Q: The target is a phage head-tail adaptor, with this sequence: MPGEITLIEQINDTETEETTIFCEVDSITQSEFEAAGQKDIKPSYKFTVWSFEYNDQTEVEYCGQRLTIYRTYQRPNEERIELYAEKRLGRR

The starting binder is an antibody Fv: VH: QVQLVQSGAEVKKPGASVKVSCKAFGYTFTTYTIHWVRQAPGQGLEWVGWINPKKGKTNYAQKFQGRVTMTRDTSISTAYMELSRLRSDDTAVYYCARMTMSIGAFGIWGQGTMVTVSS VL: DIQMTQSPSSVSASVGDRVTIACRASESVNFYLNWYQQRPGKAPQLLIYAADRLESGVPSRFSGSGSGTDFTLTINSLQPEDFATYYCQQIRTLPFTFGGGTKLEIK

Computed backbone of the complex, before any changes:
Amino acid sequence: MPGEITLIEQINDTETEETTIFCEVDSITQSEFEAAGQKDIKPSYKFTVWSFEYNDQTEVEYCGQRLTIYRTYQRPNEERIELYAEKRLGRR
Amino acid sequence: QVQLVQSGAEVKKPGASVKVSCKAFGYTFTTYTIHWVRQAPGQGLEWVGWINPKKGKTNYAQKFQGRVTMTRDTSISTAYMELSRLRSDDTAVYYCARMTMSIGAFGIWGQGTMVTVSS
Amino acid sequence: DIQMTQSPSSVSASVGDRVTIACRASESVNFYLNWYQQRPGKAPQLLIYAADRLESGVPSRFSGSGSGTDFTLTINSLQPEDFATYYCQQIRTLPFTFGGGTKLEIK
């Protein structure tokens, strides 16, 4: 479904650069995550964005949640890139 | 206000080159891609390519590969498109447009630059 | 490349009429479909993005519908300023491609 995300780049201790981009949003089921034997449920998403709008950020905000991009994948016959993001697990 | 302002009309002979500029105002130039689109007189719109101003990366439509070069100068917030080995069917208005990232569309367009190629 | 076919190529209508313009893609473009209005001598202006979302400042008499391969732009109760050429554009796959345009003329 169409949506938007805000990509976040930390410039220094007090400054970030934020860029809001158009994306396709898909929620990811726990099945990929549960193959590792974990019981906890956490938000996990796939964001499909234009590769030319993505500048290697590792953090994203979506619907008020801060997520960490843990994997990217570019589809073979498209100029879009898939960003796989989850809530920060060890950030307590 | 956000706007893109392009260089003036050009008249060229076949075989020459043309370089069109597109200066950005009112936003951070490096955060949005610039796309180039042309329109021959009385015809529809044709995408030429894009440049990412932050990294300078480009992508060109295949029919322009080898003849088009897109560059930018971030110090003056300006993108450029150069088309070489001009021929009469390159006569068109050339537009720059900004991809408006939150909507996935060309929300901001330059005013256009007429390039006329005639012997 | 994805071919975009618009129909009709031109239409004559009167102020107050309802007009529909069709755009068909040669393969699915999902929701990656935009509509632009171009008045003579002017740059295109965005009307609709993501198939059915109205750009800020565009009058509500404009609406978009469709997904996949078949899309429609509808203009309800035409106004004098609506006589222009309309283009659809797919942005699913490079190269981005436009429909051939539909010229809307006063009857």

Where does it sit?

A: On a site made mostly of strands, with a short helix and loops. Aromatic Phe22, Trp50 and Phe52 lie among many acidic residues. Every structure here, and every gain, loss or lack of change, is estimated by computation rather than measured. Binder residues carry H: or L: for the heavy or light chain, target residues have no prefix, and numbering is sequential along each chain.

Q: What does the first step, H:K54Y in CDR-H2, do?

A: It is predicted to weaken binding. H:Lys54 forms salt bridges with Glu9 and Glu17, which neutral tyrosine cannot make. The variant has no reliable pose, so blaming the lost charge is an inference.

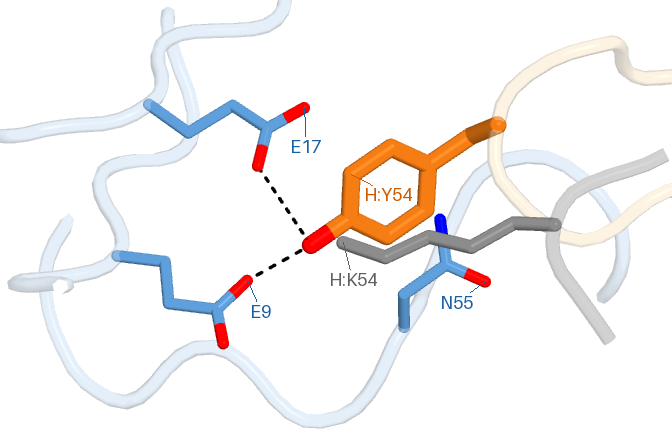
H:K54Y, with the old side chain gray, the new one orange, and target residues Glu9, Glu17 and Asn55 blue. These views use one predicted model apiece and draw its polar contacts as dashes; a bond that most other predictions lack is treated as absent in the text.

Q: And H:M99R in CDR-H3?

A: It comes out about level. Methionine only grazes Trp50, Phe52 and Glu53, whereas arginine forms a salt bridge with Glu53 and hydrogen-bonds to the Thr20 backbone. However, H:Met101 loses contacts, including its backbone bond to Phe22, which may cancel the gain. The swap is not kept.

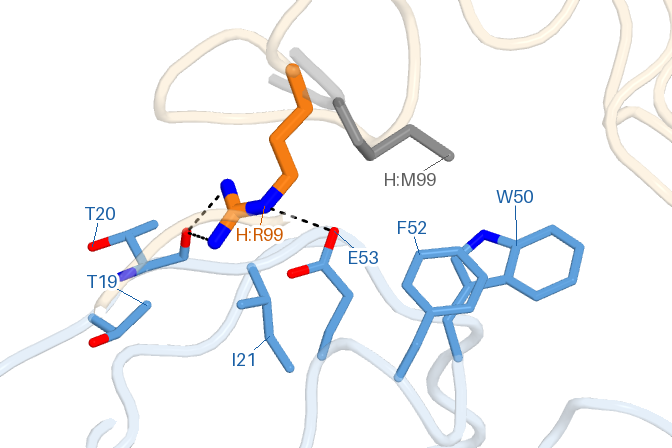
H:M99R with Thr20, Ile21, Trp50, Phe52 and Glu53.

Q: What about L:Y32D in CDR-L1?

A: The calculation strongly disfavors it. L:Tyr32 lies against Phe22 and Arg80 and hydrogen-bonds to Glu24. The variant cannot be placed with confidence, but aspartate plausibly sacrifices that packing and repels Glu24.

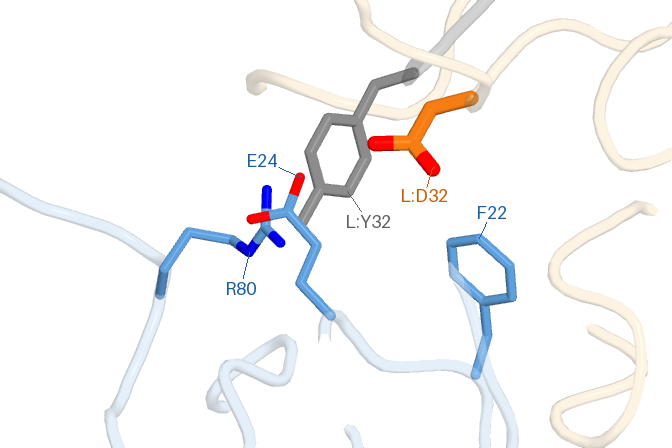
L:Y32D with Phe22, Glu24 and Arg80.

Q: And the opposite charge, L:Y32R?

A: That comes out behind in the prediction, again without a trustworthy pose. Arginine could in principle pair with Glu24, so the two results suggest that the tyrosine ring matters.

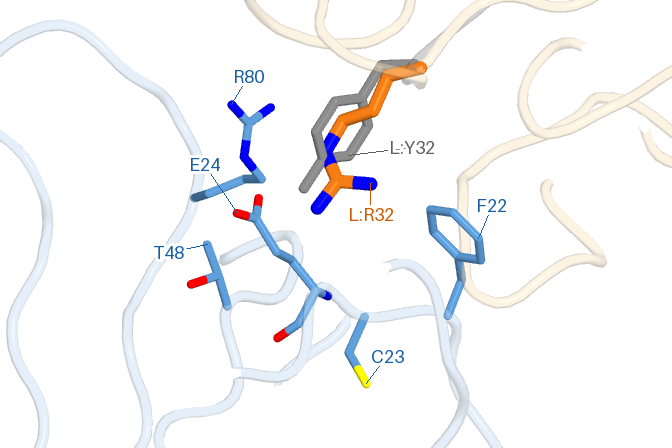
L:Y32R laid onto the parent's pose, with Phe22, Glu24 and Arg80.

Q: How does L:N30S, in the same loop, fare?

A: The prediction is essentially unchanged. Asparagine only brushes Glu24 and serine makes no lasting contact, so little seems at stake.

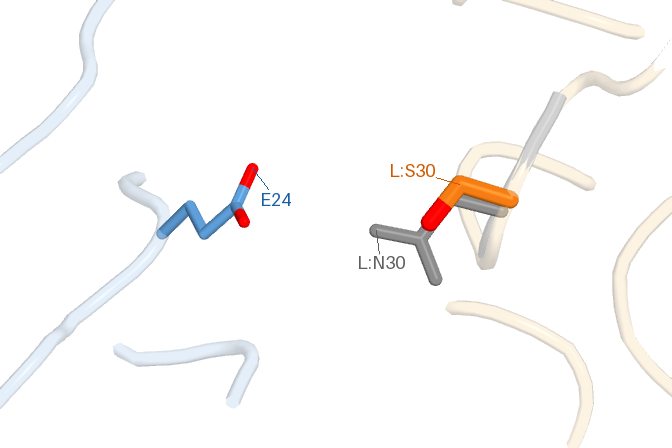
L:N30S with Glu24.

Q: Next door, L:F31W?

A: The calculation finds little difference. Tryptophan covers Pro2, Phe22 and Glu24 as phenylalanine does, dropping Met1, while CDR-H1 picks up contacts elsewhere. Either ring appears to suit this patch, and phenylalanine stays.

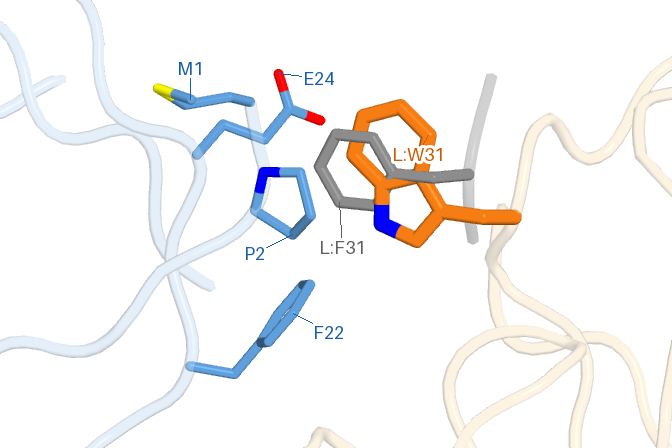
L:F31W with Met1, Pro2, Phe22 and Glu24.

Q: What happens with H:T33N in CDR-H1?

A: It roughly ties with the parent sequence. Asparagine gives up threonine's packing against Phe52, and CDR-H2 loses contacts with Phe52 and Glu9, while L:Tyr32 gains packing against Glu24. The contacts do not explain why those losses cost so little.

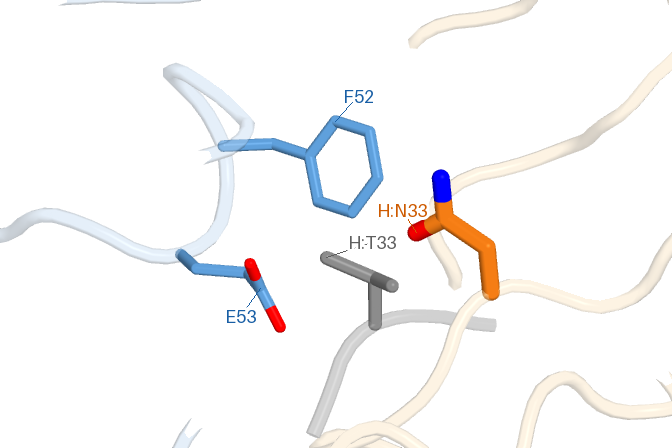
H:T33N with Phe52 and Glu53.

Q: And H:G104V in CDR-H3?

A: Weaker binding is predicted. Glycine just reaches Phe22, and the variant has no dependable pose. A branched side chain may crowd the loop or restrict its backbone.

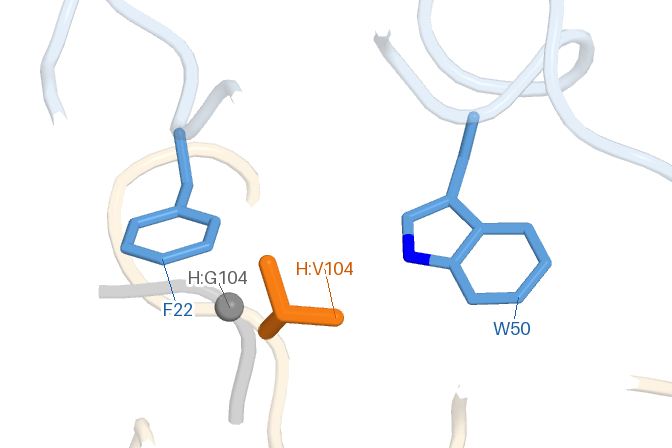
H:G104V with Phe22 and Trp50.

Q: What about H:T31Y in CDR-H1 together with L:A50I in CDR-L2?

A: The pair is disfavored by the calculation. H:Thr31 skims Glu17 and Thr19, and L:Ala50 rests against Phe22. Extra bulk may fit poorly, but the new pose is uncertain and neither swap can be singled out.

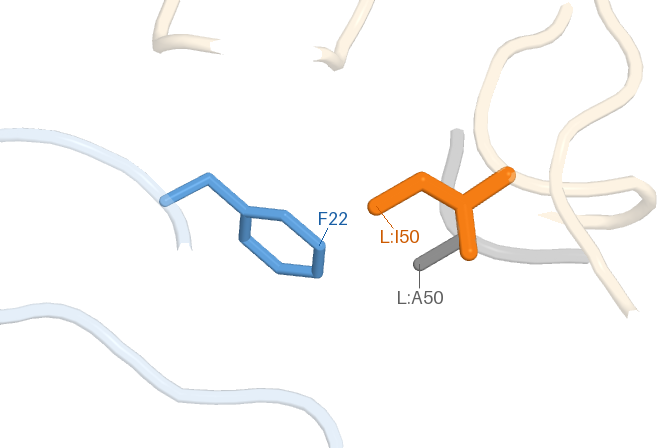
L:A50I with Phe22.

Q: Back in CDR-L1, what does L:N30A do?

A: It leaves the prediction about where it was, so the starting design remains the parent sequence. Like serine, alanine makes no steady contact, suggesting that asparagine's light touch on Glu24 is dispensable.

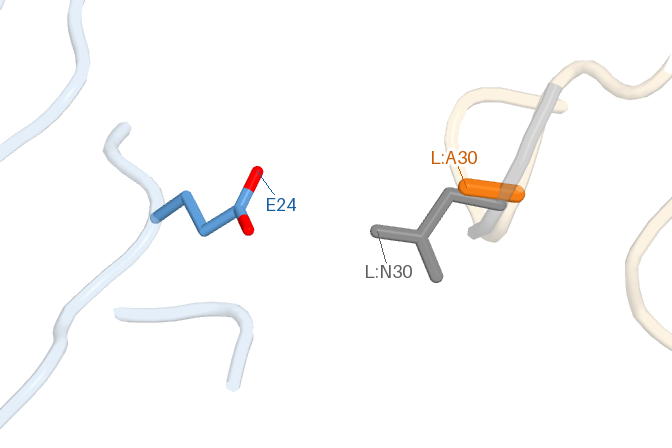
L:N30A with Glu24.

Q: How does H:M101A in CDR-H3 do?

A: It comes out far ahead in the prediction and becomes the parent sequence. Methionine lies against Thr19, Ile21 and Glu53; alanine sits against Thr20 and keeps the backbone hydrogen bond to Phe22. H:Thr31 now packs against Glu17 and Thr19, and H:Tyr32 against Thr19, although L:Ala50 leaves Phe22. Removing bulk probably lets the heavy chain settle closer to this strand.

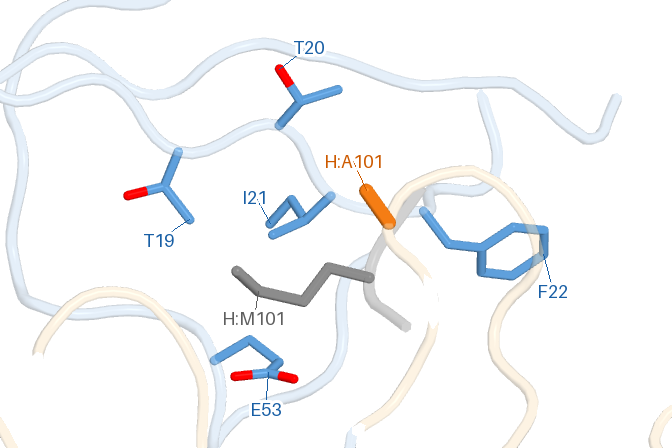
H:M101A with Thr19, Thr20, Ile21, Phe22 and Glu53.

Q: From there, what of H:M99E with L:I91V in CDR-L3?

A: Together they are predicted to weaken binding greatly. In the new parent sequence, H:Met99 lies against Trp50 and Phe52, and L:Ile91 against Trp50. A charge may be costly beside those rings and acidic Glu53, but the variant's pose is unreliable and the shorter valine could share the blame.

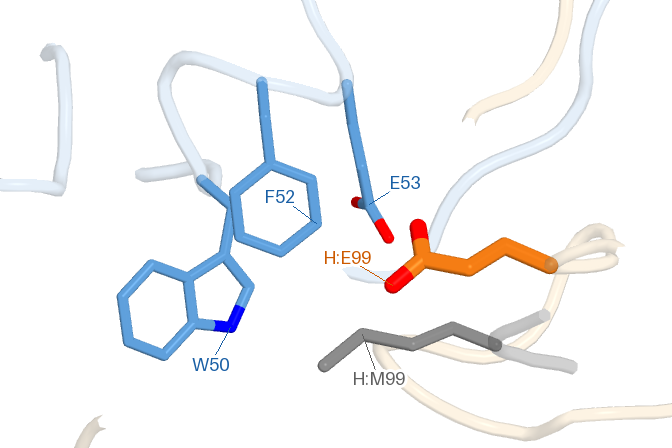
H:M99E with Trp50, Phe52 and Glu53.

Q: And H:T33A?

A: It is favored by the calculation and carried forward. Alanine keeps the packing against Phe52 and the hydrogen bond from its own backbone to Glu53, while shedding threonine's side-chain bonds to Glu53 and the Phe52 backbone. Those losses do not explain the gain. Perhaps burying a polar group here costs more than its bonds repay.

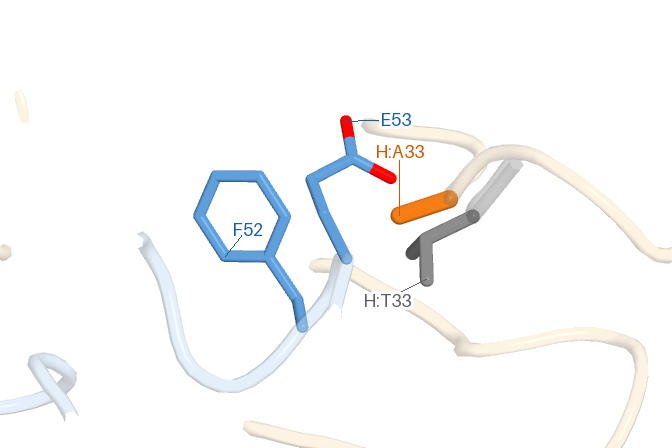
H:T33A with Phe52 and Glu53.

Q: What comes of pairing H:Y32E in CDR-H1 with H:I103V in CDR-H3?

A: This step falls behind in the prediction. Tyrosine rests against Thr19 and hydrogen-bonds to the Thr20 backbone; glutamate instead puts a negative charge near Glu53. Hydrogen bonds from H:Ala33 to Glu53 and from L:Tyr32 to Arg80 also disappear. Isoleucine and valine both just graze Phe22, so glutamate is the likelier cause, though the swaps are not tested separately.

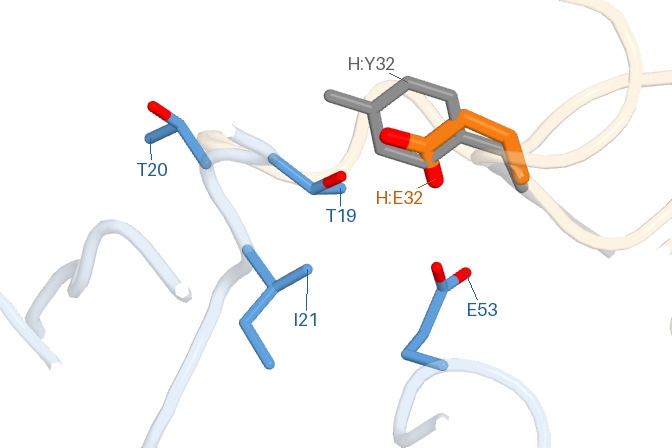
H:Y32E with Thr19, Thr20, Ile21 and Glu53.

Q: How about H:M99P?

A: Much weaker binding is predicted. Proline loses methionine's packing against Trp50 and Phe52 and hardly reaches Glu53. Backbone bonds from H:Ala33 to Glu53 and from H:Ala101 to Phe22 go too, suggesting that the rigid ring also distorts the loop and its neighbors.

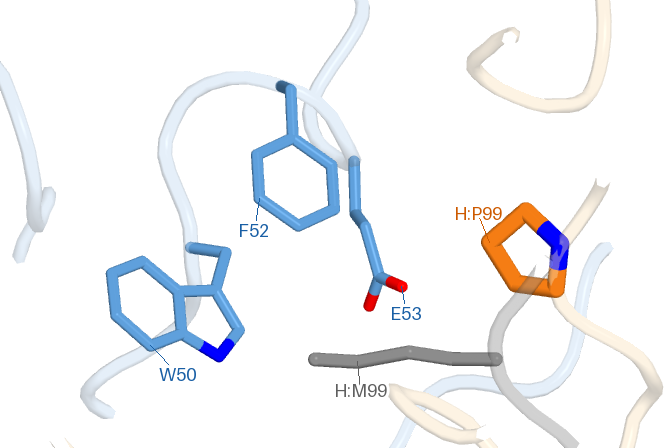
H:M99P with Trp50, Phe52 and Glu53.

Q: And H:S102G in CDR-H3 together with L:I91E?

A: The pair is predicted to strengthen binding, and both swaps join the parent sequence. Serine only skims Gly3, Glu4 and Phe22, whereas glycine bonds backbone to backbone with Thr20. L:Ile91 by now merely brushes Trp50 and Arg80, and glutamate hydrogen-bonds to Arg80 through its own backbone. H:Thr28 gains packing and a hydrogen bond with Glu17, while H:Ala101 loses its Thr20 packing and Phe22 bond, and H:Lys55 leaves Asn55. Glycine's flexibility may let the loop realign along the strand, but neither swap can be credited alone.

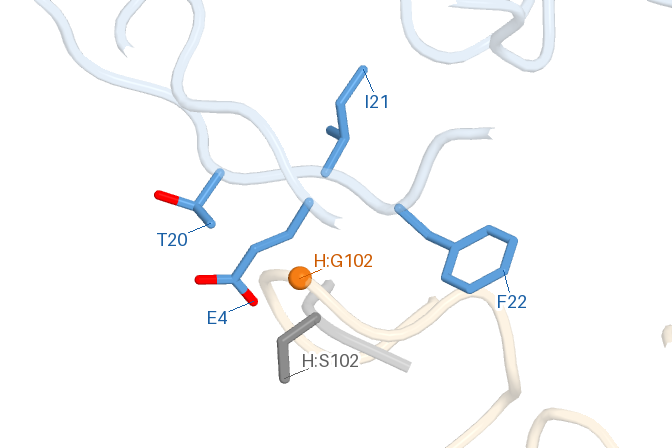
H:S102G with Glu4, Thr20, Ile21 and Phe22.

Q: What does H:M99W do?

A: It is heavily disfavored by the calculation. Tryptophan still meets Trp50 and Phe52 and adds packing and a hydrogen bond with Glu53, but H:Thr28 and H:Thr31 lose their hold on Glu17. The large ring may prop the heavy chain away from that edge.

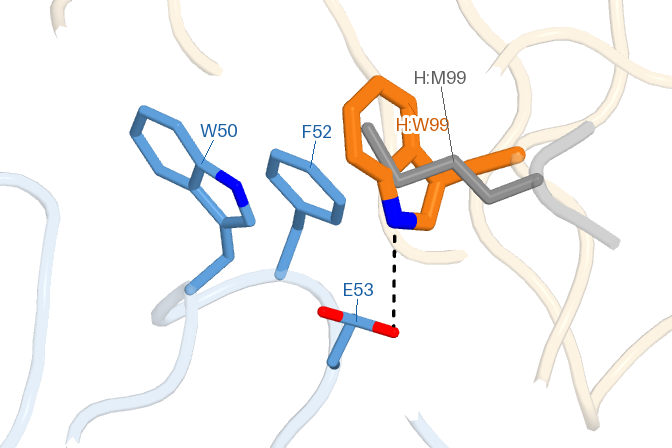
H:M99W with Trp50, Phe52 and Glu53.

Q: And H:A33N with H:A101F?

A: They come out far behind in the prediction, and the binder shifts on the target. Asparagine trades alanine's contacts with Phe52 and Glu53 for a hydrogen bond to Glu79. Where H:Ala101 just reaches Thr20, phenylalanine lies against Thr19, Ile21, Phe52 and Glu53. H:Gly102 gains backbone bonds, but H:Thr28 and H:Thr31 again lose Glu17. Restored bulk may undo the close fit, though the two swaps' effects cannot be separated.

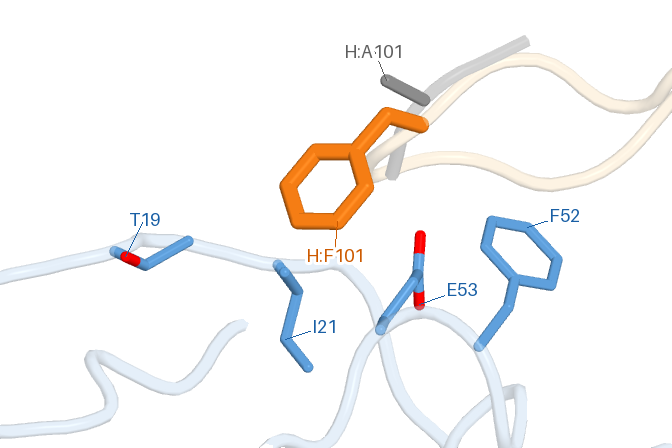
H:A101F, with the old binder laid onto the new pose, beside Thr19, Ile21, Phe52 and Glu53.

Q: Which design is best overall?

A: The one carrying H:T33A, H:M101A, H:S102G and L:I91E. It comes out far ahead of the start in the prediction, with a confidently modelled interface. Its sequence is: VH: QVQLVQSGAEVKKPGASVKVSCKAFGYTFTTYAIHWVRQAPGQGLEWVGWINPKKGKTNYAQKFQGRVTMTRDTSISTAYMELSRLRSDDTAVYYCARMTAGIGAFGIWGQGTMVTVSS VL: DIQMTQSPSSVSASVGDRVTIACRASESVNFYLNWYQQRPGKAPQLLIYAADRLESGVPSRFSGSGSGTDFTLTINSLQPEDFATYYCQQERTLPFTFGGGTKLEIK

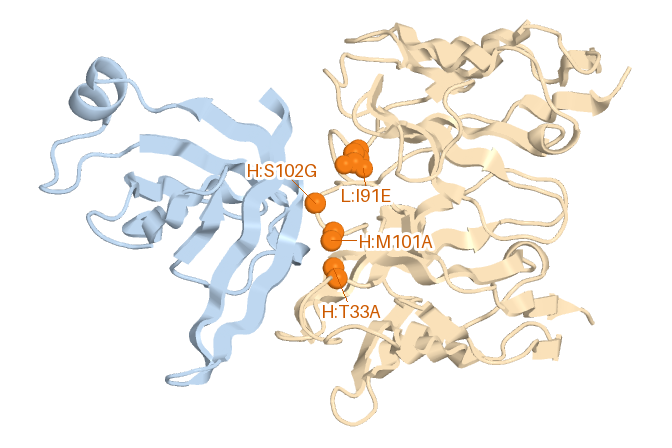
The whole final complex, with the target pale blue, the binder pale orange, and the side chains that differ from the start as orange spheres.

Q: So what does this target want from a binder?

A: The predictions favor a mostly nonpolar center, with H:Met99 and L:Phe96 over Trp50 and Phe52, and H:Ala33, H:His35 and H:Trp50 around Phe52. They favor alanine at H:33 and H:101, probably because small side chains allow a close approach. H:Gly102 and L:Glu91, favored as a pair, bond through their backbones.

Around that center, the predictions favor keeping H:Lys54 positive beside Glu9, an aromatic ring at L:31, and L:Tyr32 against Glu24 and Arg80. H:Thr28, H:Thr31 and H:Tyr32 hold the stretch from Glu17 to Thr20, while L:30 tolerates either small replacement.

They disfavor charge at L:32, valine at H:104, and proline or tryptophan at H:99, although arginine there is about neutral in the starting design. Paired swaps also cast doubt on glutamate near Glu53 and on bulk at H:31, H:101 or L:50. Extra contacts from one large side chain do not appear to repay a poorer fit across the site.